# Designing a minibinder for a *Chthoniobacter* response regulator

The target is the response regulator receiver and SARP domain protein from *Chthoniobacter*.

Target sequence: MSTLRILHVDDEVALTTIFQIVLEGSGRYEVREESCGRRALDTAREFRPDLILLDKEINGMNGEEVAAKLQEDPTLRGVPIAFVTGGVTRDEAAAESVPTLPKPVSPSELLRFVDDLLNFNACVGSEAK

Starting binder: SEEEIIKIILKLLFGVPRPILHEYWEEDGEVYFVVQDDDGNIQYYVLSAELFDRIMRRFRERQ

Every structure and binding outcome here is computed, and none is measured.

## 1. L13→Y and R62→I

Binding is evaluated for L13→Y with R62→I, which together are predicted to hurt it severely. In the parent, here the starting binder, L13 of helix 1 rests against target I18 and P107 and forms a backbone hydrogen bond with target S106. Binder R62, in helix 2, only grazes target V13, A14 and T17.

The new design cannot be placed reliably on the target, so there are no new contacts to read. Tyrosine's hydroxyl may be unwelcome in a nonpolar spot, but either mutation could be responsible. The parent stays.

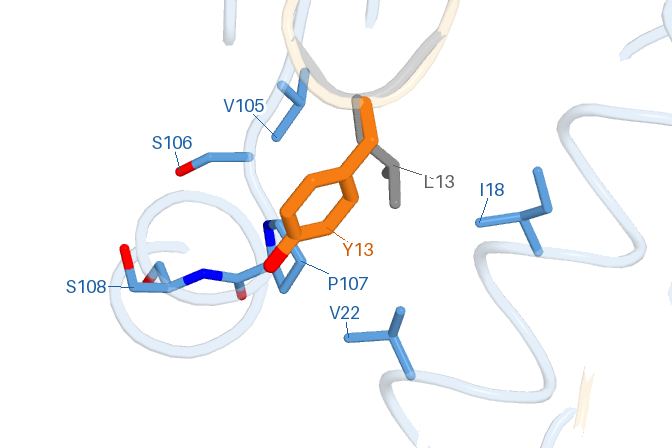
L13→Y laid onto the parent's pose near target I18, V22, S106 and P107, with the old side chain gray, the new one orange and target residues blue. Throughout, dashed lines are the polar contacts of just the one model drawn; the text goes by what most predictions agree on, which may be fewer bonds.

## 2. L51→Y and R54→Y

The design carrying L51→Y and R54→Y has far weaker predicted binding than the parent. Both positions lie in binder helix 2, where L51 sits against target I21, V22 and P107, and R54 lies along target I21.

Again no trustworthy complex emerges. Two rigid rings about a helical turn apart may crowd the surface around target I21, although we cannot separate their effects. Neither is kept.

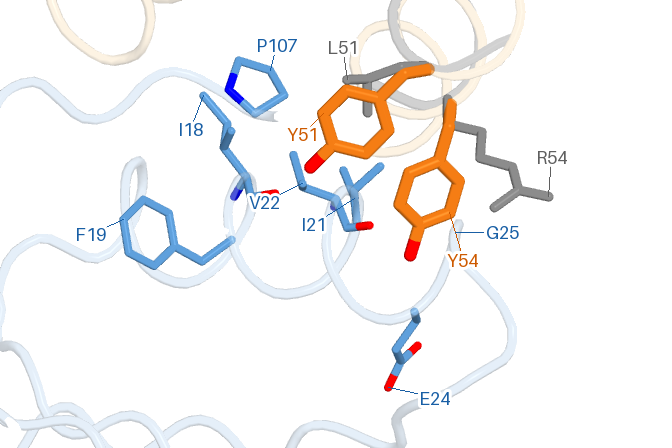
L51→Y and R54→Y laid onto the parent's pose, with target I21, V22, G25 and P107.

## 3. G15→I

After G15→I, the binder is expected to hold the target much more loosely than the parent does. Binder G15 sits in a loop and just brushes target P104. With isoleucine there, the binding position becomes uncertain.

Glycine needs little room and allows backbone angles that a β-branched residue strongly resists. The mutation may therefore distort the loop or collide with the target, which shows how a residue with little contact can still matter. Glycine is retained.

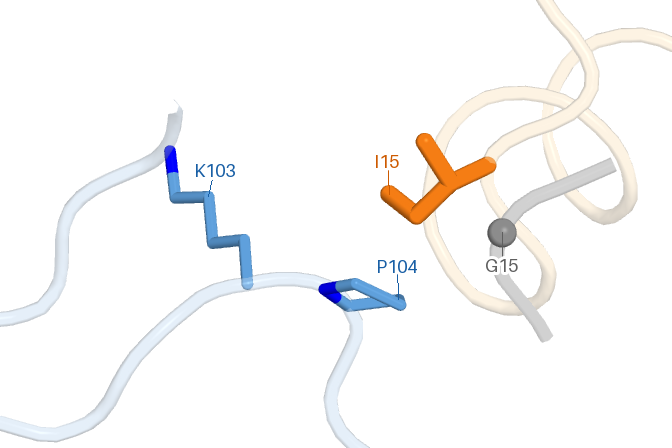
G15→I beside target K103 and P104.

## 4. L12→Q and R57→K

The model suggests that L12→Q with R57→K leaves affinity about where it was. Binder L12, in helix 1, contacts target A14 and L15, whereas glutamine contacts target L15 and I18. Binder position 57 has no consistent contact as either arginine or lysine.

Glutamine's methylene groups can lie against nonpolar neighbors, so it may simply trade one contact for another. With no predicted gain, the parent stands.

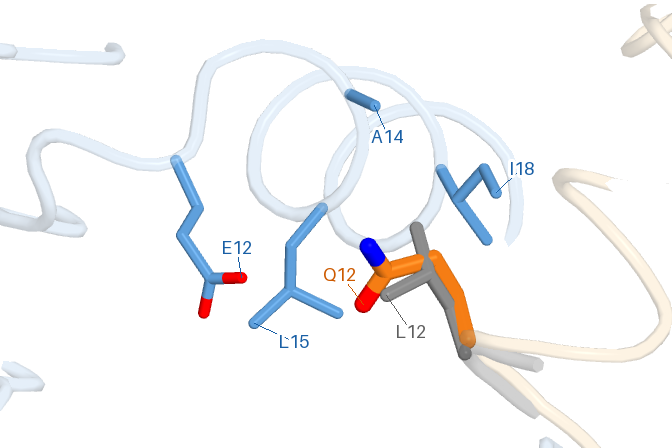
L12→Q among target E12, A14, L15 and I18.

## 5. L12→I

Applied to this binder, L12→I is predicted to be beneficial for binding. Isoleucine keeps leucine's contacts with target A14 and L15 and adds target I18.

The two side chains have the same size and similar hydrophobicity, but isoleucine branches closer to the backbone. That shape probably fits this nonpolar patch more snugly. Reaching target I18 is unlikely to be the whole explanation, since glutamine also does so. This design becomes the parent.

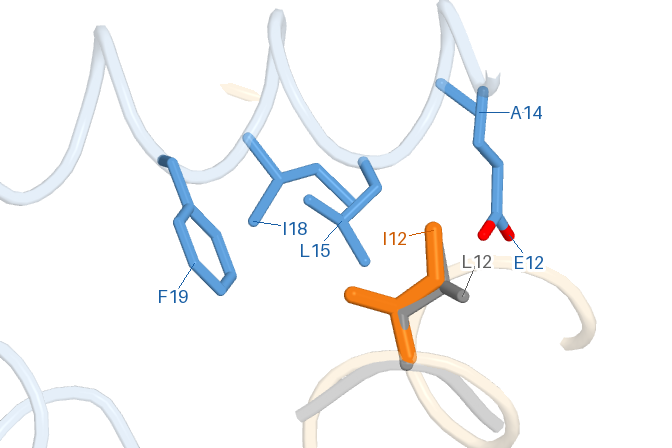
L12→I with target A14, L15 and I18.

## 6. F59→L

Binding is evaluated for F59→L, which is predicted to hurt it. Binder F59, in helix 2, covers target A14, T17 and I18, all on one helix. In this design, leucine touches only target T17 and I18.

Both side chains are hydrophobic, so the likely difference is size and shape: a broad, flat ring may cover this stretch of helix better than a smaller aliphatic group. Phenylalanine stays.

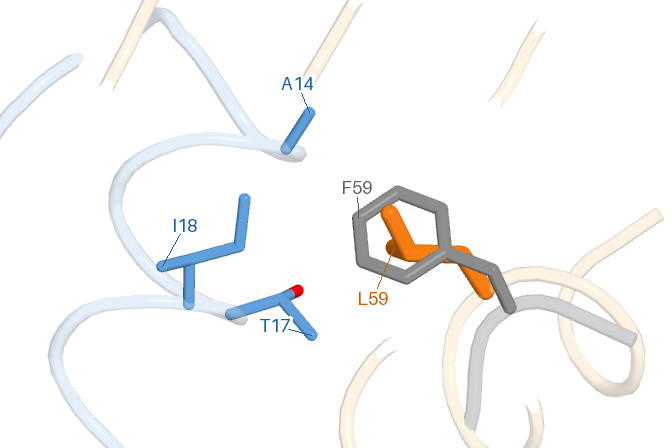
F59→L facing target A14, T17 and I18.

## 7. L51→Q

For the L51→Q design, computed binding is weaker than the parent's. Leucine at this helix 2 position nestles against target I21, V22 and P107, while glutamine makes only glancing contact with the same residues.

All of these partners are nonpolar, and their side chains offer an amide no hydrogen bonds to replace those it makes with water. This probably explains why glutamine seems tolerated at binder position 12 but costs something here. The mutation is dropped.

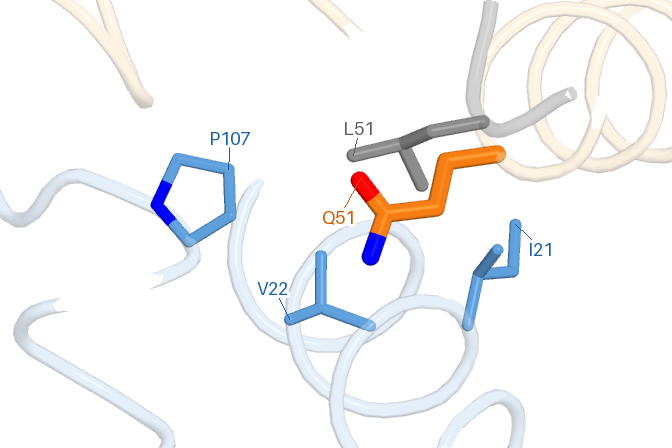
L51→Q near target I21, V22 and P107.

## 8. E4→D and K11→R

After E4→D and K11→R, the binder is predicted to grip the target more tightly than the parent does. Both mutations are in helix 1 and preserve charge. Binder position 4 has no stable contact before or after. Binder K11 only skims target P104, but R11 forms a salt bridge with target E12, a loop residue.

Arginine reaches a little farther than lysine, and its flat guanidinium group pairs well with a carboxylate. The salt bridge is a plausible source of the gain, though neither mutation is tested alone. Both pass into the new parent.

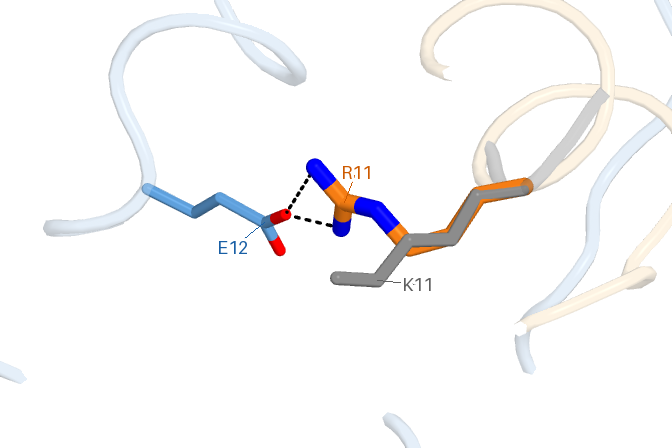
K11→R with target E12.

## 9. F33→M and R62→M

The model suggests that F33→M with R62→M raises affinity above the parent's. Binder position 33, in strand 2, makes no lasting target contact in either form. Binder R62 has none in this parent either, while M62 lightly touches target V13 and T17.

A flexible, uncharged methionine may suit that edge of the interface, and position 33 could act through the binder's own fold. Such faint contacts do not really explain the result, and the credit cannot be divided. Both mutations are carried forward.

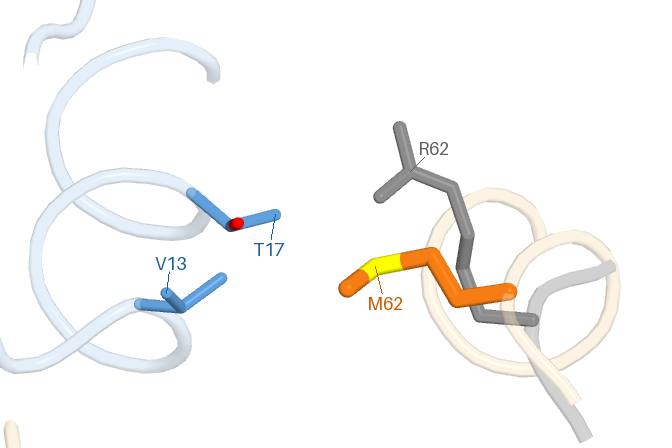
R62→M near target V13 and T17.

## 10. E2→R and L13→F

Together, E2→R and L13→F are predicted to be neutral for binding. Binder position 2, in helix 1, stays out of steady contact despite its reversed charge. Binder L13 meets target I18 and P107, and phenylalanine extends this to target V22 and S106.

Other contacts appear too. Binder I12 regains target A14, a contact that comes and goes between designs, and forms a backbone hydrogen bond with target V105. Binder R54 hydrogen-bonds to the backbone of target I21. These additions bring no clear computed advantage, so the parent is unchanged.

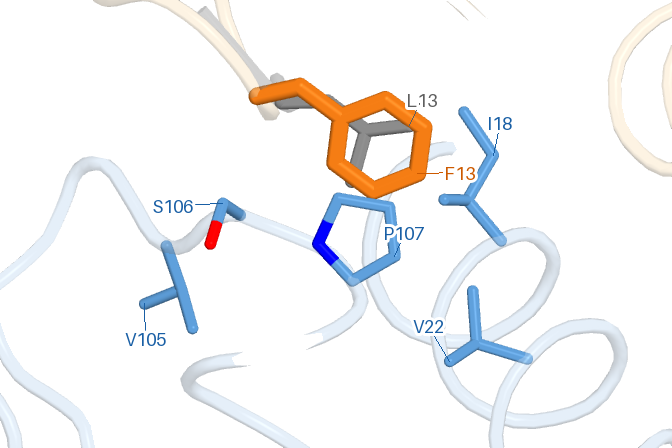
L13→F among target I18, V22, V105, S106 and P107.

## 11. L13→T and F59→L

Binding is evaluated for L13→T with F59→L, a pair predicted to weaken it. Binder T13 keeps target P107 and forms a backbone hydrogen bond with target S106, but loses target I18. Binder L59 this time reaches target A14 as well as T17 and I18. Binder I12 also picks up target A14, and M62 settles against target V13 and T17.

Threonine is shorter and more polar than leucine and may leave target I18 less well covered. However, F59→L is unfavorable by itself, so threonine's share is unknown. Neither is adopted.

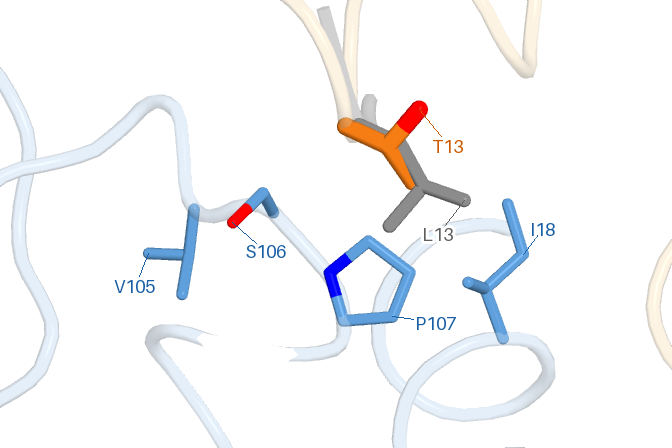
L13→T with target I18, S106 and P107.

## 12. I12→F and M62→Q

The design with I12→F and M62→Q has much weaker predicted binding than the parent. Binder I12 contacts target L15 and I18, and phenylalanine adds target E12 and A14. Binder Q62 barely reaches target T17 and loses methionine's light touch on target V13. Meanwhile, binder I55 in helix 2 loses its contact with target I18.

One reading is that the bulky ring pushes helix 2 away from target I18, so that local gains cost packing elsewhere. The glutamine may also contribute. The parent is kept.

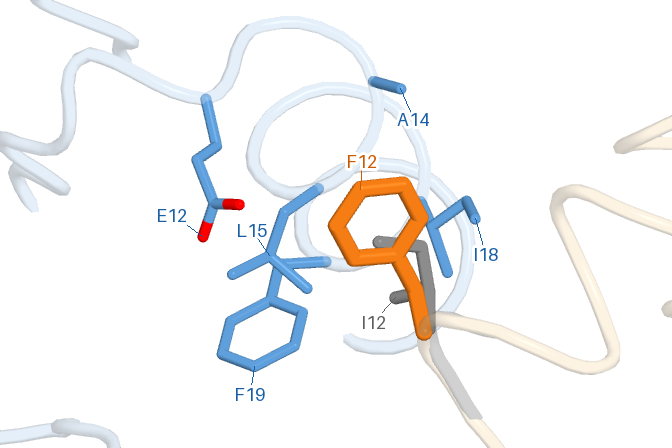
I12→F among target E12, A14, L15 and I18.

## 13. L13→F

After L13→F alone, the binder is expected to hold the target about as tightly as the parent does. As in design 10, the ring adds target V22 and S106 to leucine's partners, target I18 and P107. Binder I12 again gains target A14 and the backbone hydrogen bond with target V105.

The site evidently has room for a ring, so bulk at position 13 is unlikely to explain design 1 by itself. Why the extra contacts bring no predicted benefit is unclear. Leucine remains.

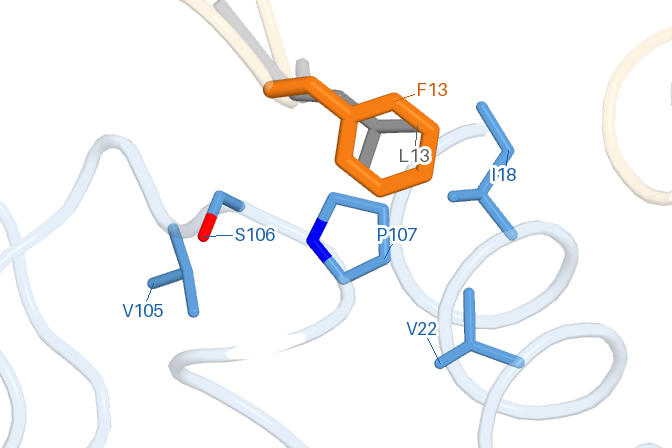
L13→F with target I18, V22, S106 and P107.

## 14. L13→V and F59→S

The model suggests that L13→V with F59→S leaves affinity far lower than before. In the parent, binder L13 contacts target I18 and P107, and binder F59 contacts target A14, T17 and I18. The new design has no dependable bound arrangement.

Valine shortens one side chain, and serine replaces the other with a small polar group. Removing nonpolar surface from two neighbors of target I18 at once plausibly undermines the interface, though their separate costs are unknown. Both mutations are discarded.

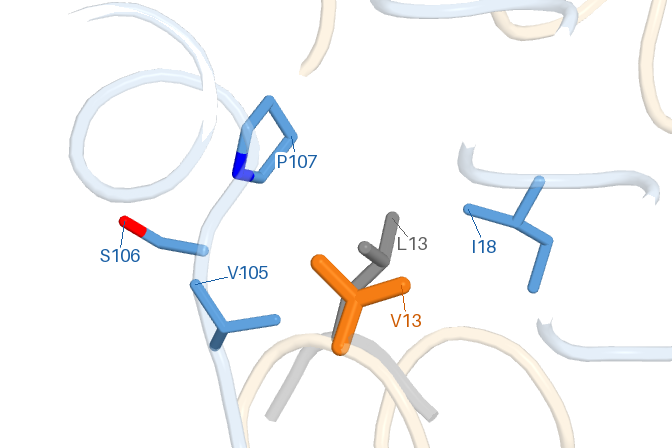
L13→V near target I18, S106 and P107.

## 15. L47→F

Applied to this parent, L47→F is predicted to be detrimental to binding. Binder position 47 lies in strand 3 and only grazes target P107 with either side chain. The one gain is between binder I12 and target A14.

The contacts do not account for the decline, although the larger ring might disturb the binder's own packing. The parent keeps its leucine.

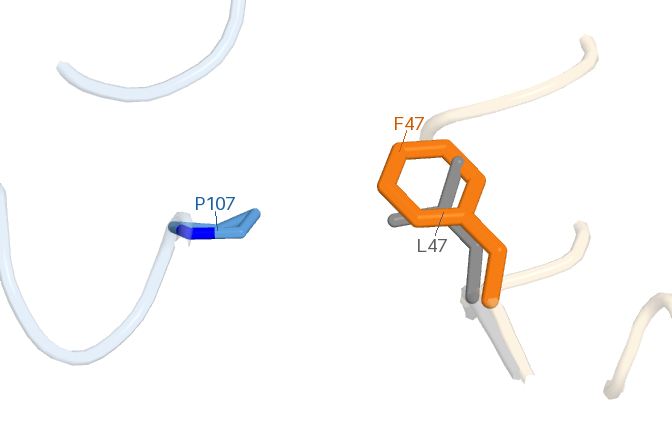
L47→F beside target P107.

## 16. I8→T

Binding is evaluated for I8→T, which is predicted neither to help nor to hurt. At this helix 1 position, isoleucine and threonine both touch target A14 and I18 only lightly, and binder I12 again gains target A14.

Threonine keeps the β-branched shape while adding a hydroxyl, a change that this marginal contact seems able to absorb. The parent is retained.

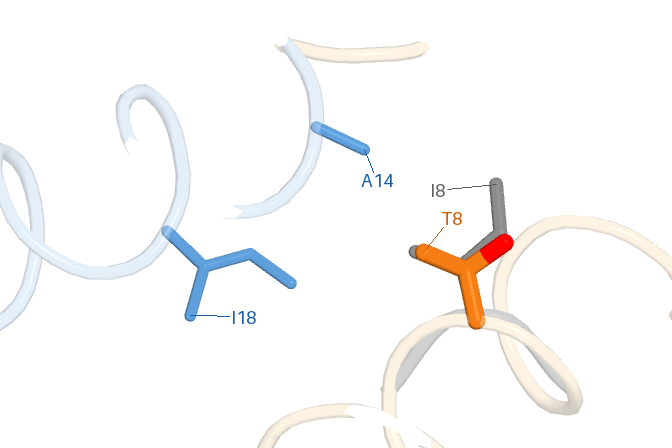
I8→T near target A14 and I18.

## The best design

The best design overall is design 9, which carries E4→D, K11→R, L12→I, F33→M and R62→M. Its predicted binding is far stronger than that of the starting binder, and its interface is modelled with confidence.

Final binder: SEEDIIKIILRILFGVPRPILHEYWEEDGEVYMVVQDDDGNIQYYVLSAELFDRIMRRFREMQ

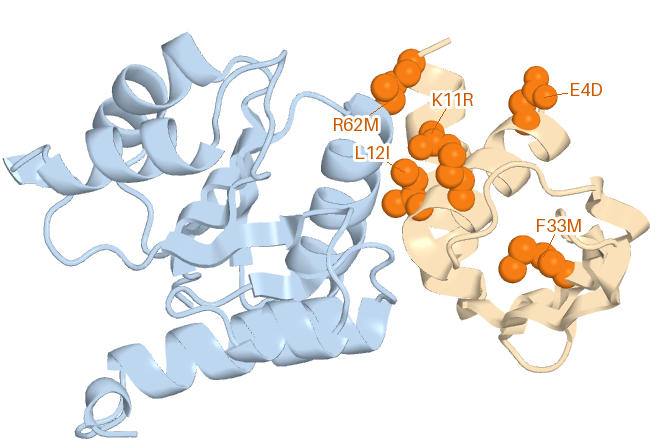
The whole final complex, with the target pale blue, the binder pale orange and the side chains that differ from the start shown as orange spheres.

## What this target wants from a binder

The predictions favor close nonpolar packing around target I18, which binder I12, L13, I55 and F59 all contact, and across target V22 and P107. On binder helix 1, they prefer compact, branched isoleucine at position 12, and accept leucine or phenylalanine at 13. On helix 2, they prefer leucine to glutamine at 51, and the phenylalanine ring to leucine at 59.

Long, charged side chains complete the modelled interface. Binder R11 pairs with target E12, R54 lies along target I21, and R58 contacts target T17 and I21 while hydrogen-bonding to target Q20. Binder I55 and R58 are never varied, and R11 and M62 each arrive with a second mutation, so their individual value is uncertain.

The predictions argue against isoleucine in place of the loop glycine at binder position 15, and against phenylalanine at 47. Evidence from paired mutations also counsels caution with a ring at 12, tyrosines at 13, 51 and 54, and small side chains at both 13 and 59. Throughout, they favor side chains that fit their site, and added contacts alone do not guarantee stronger predicted binding.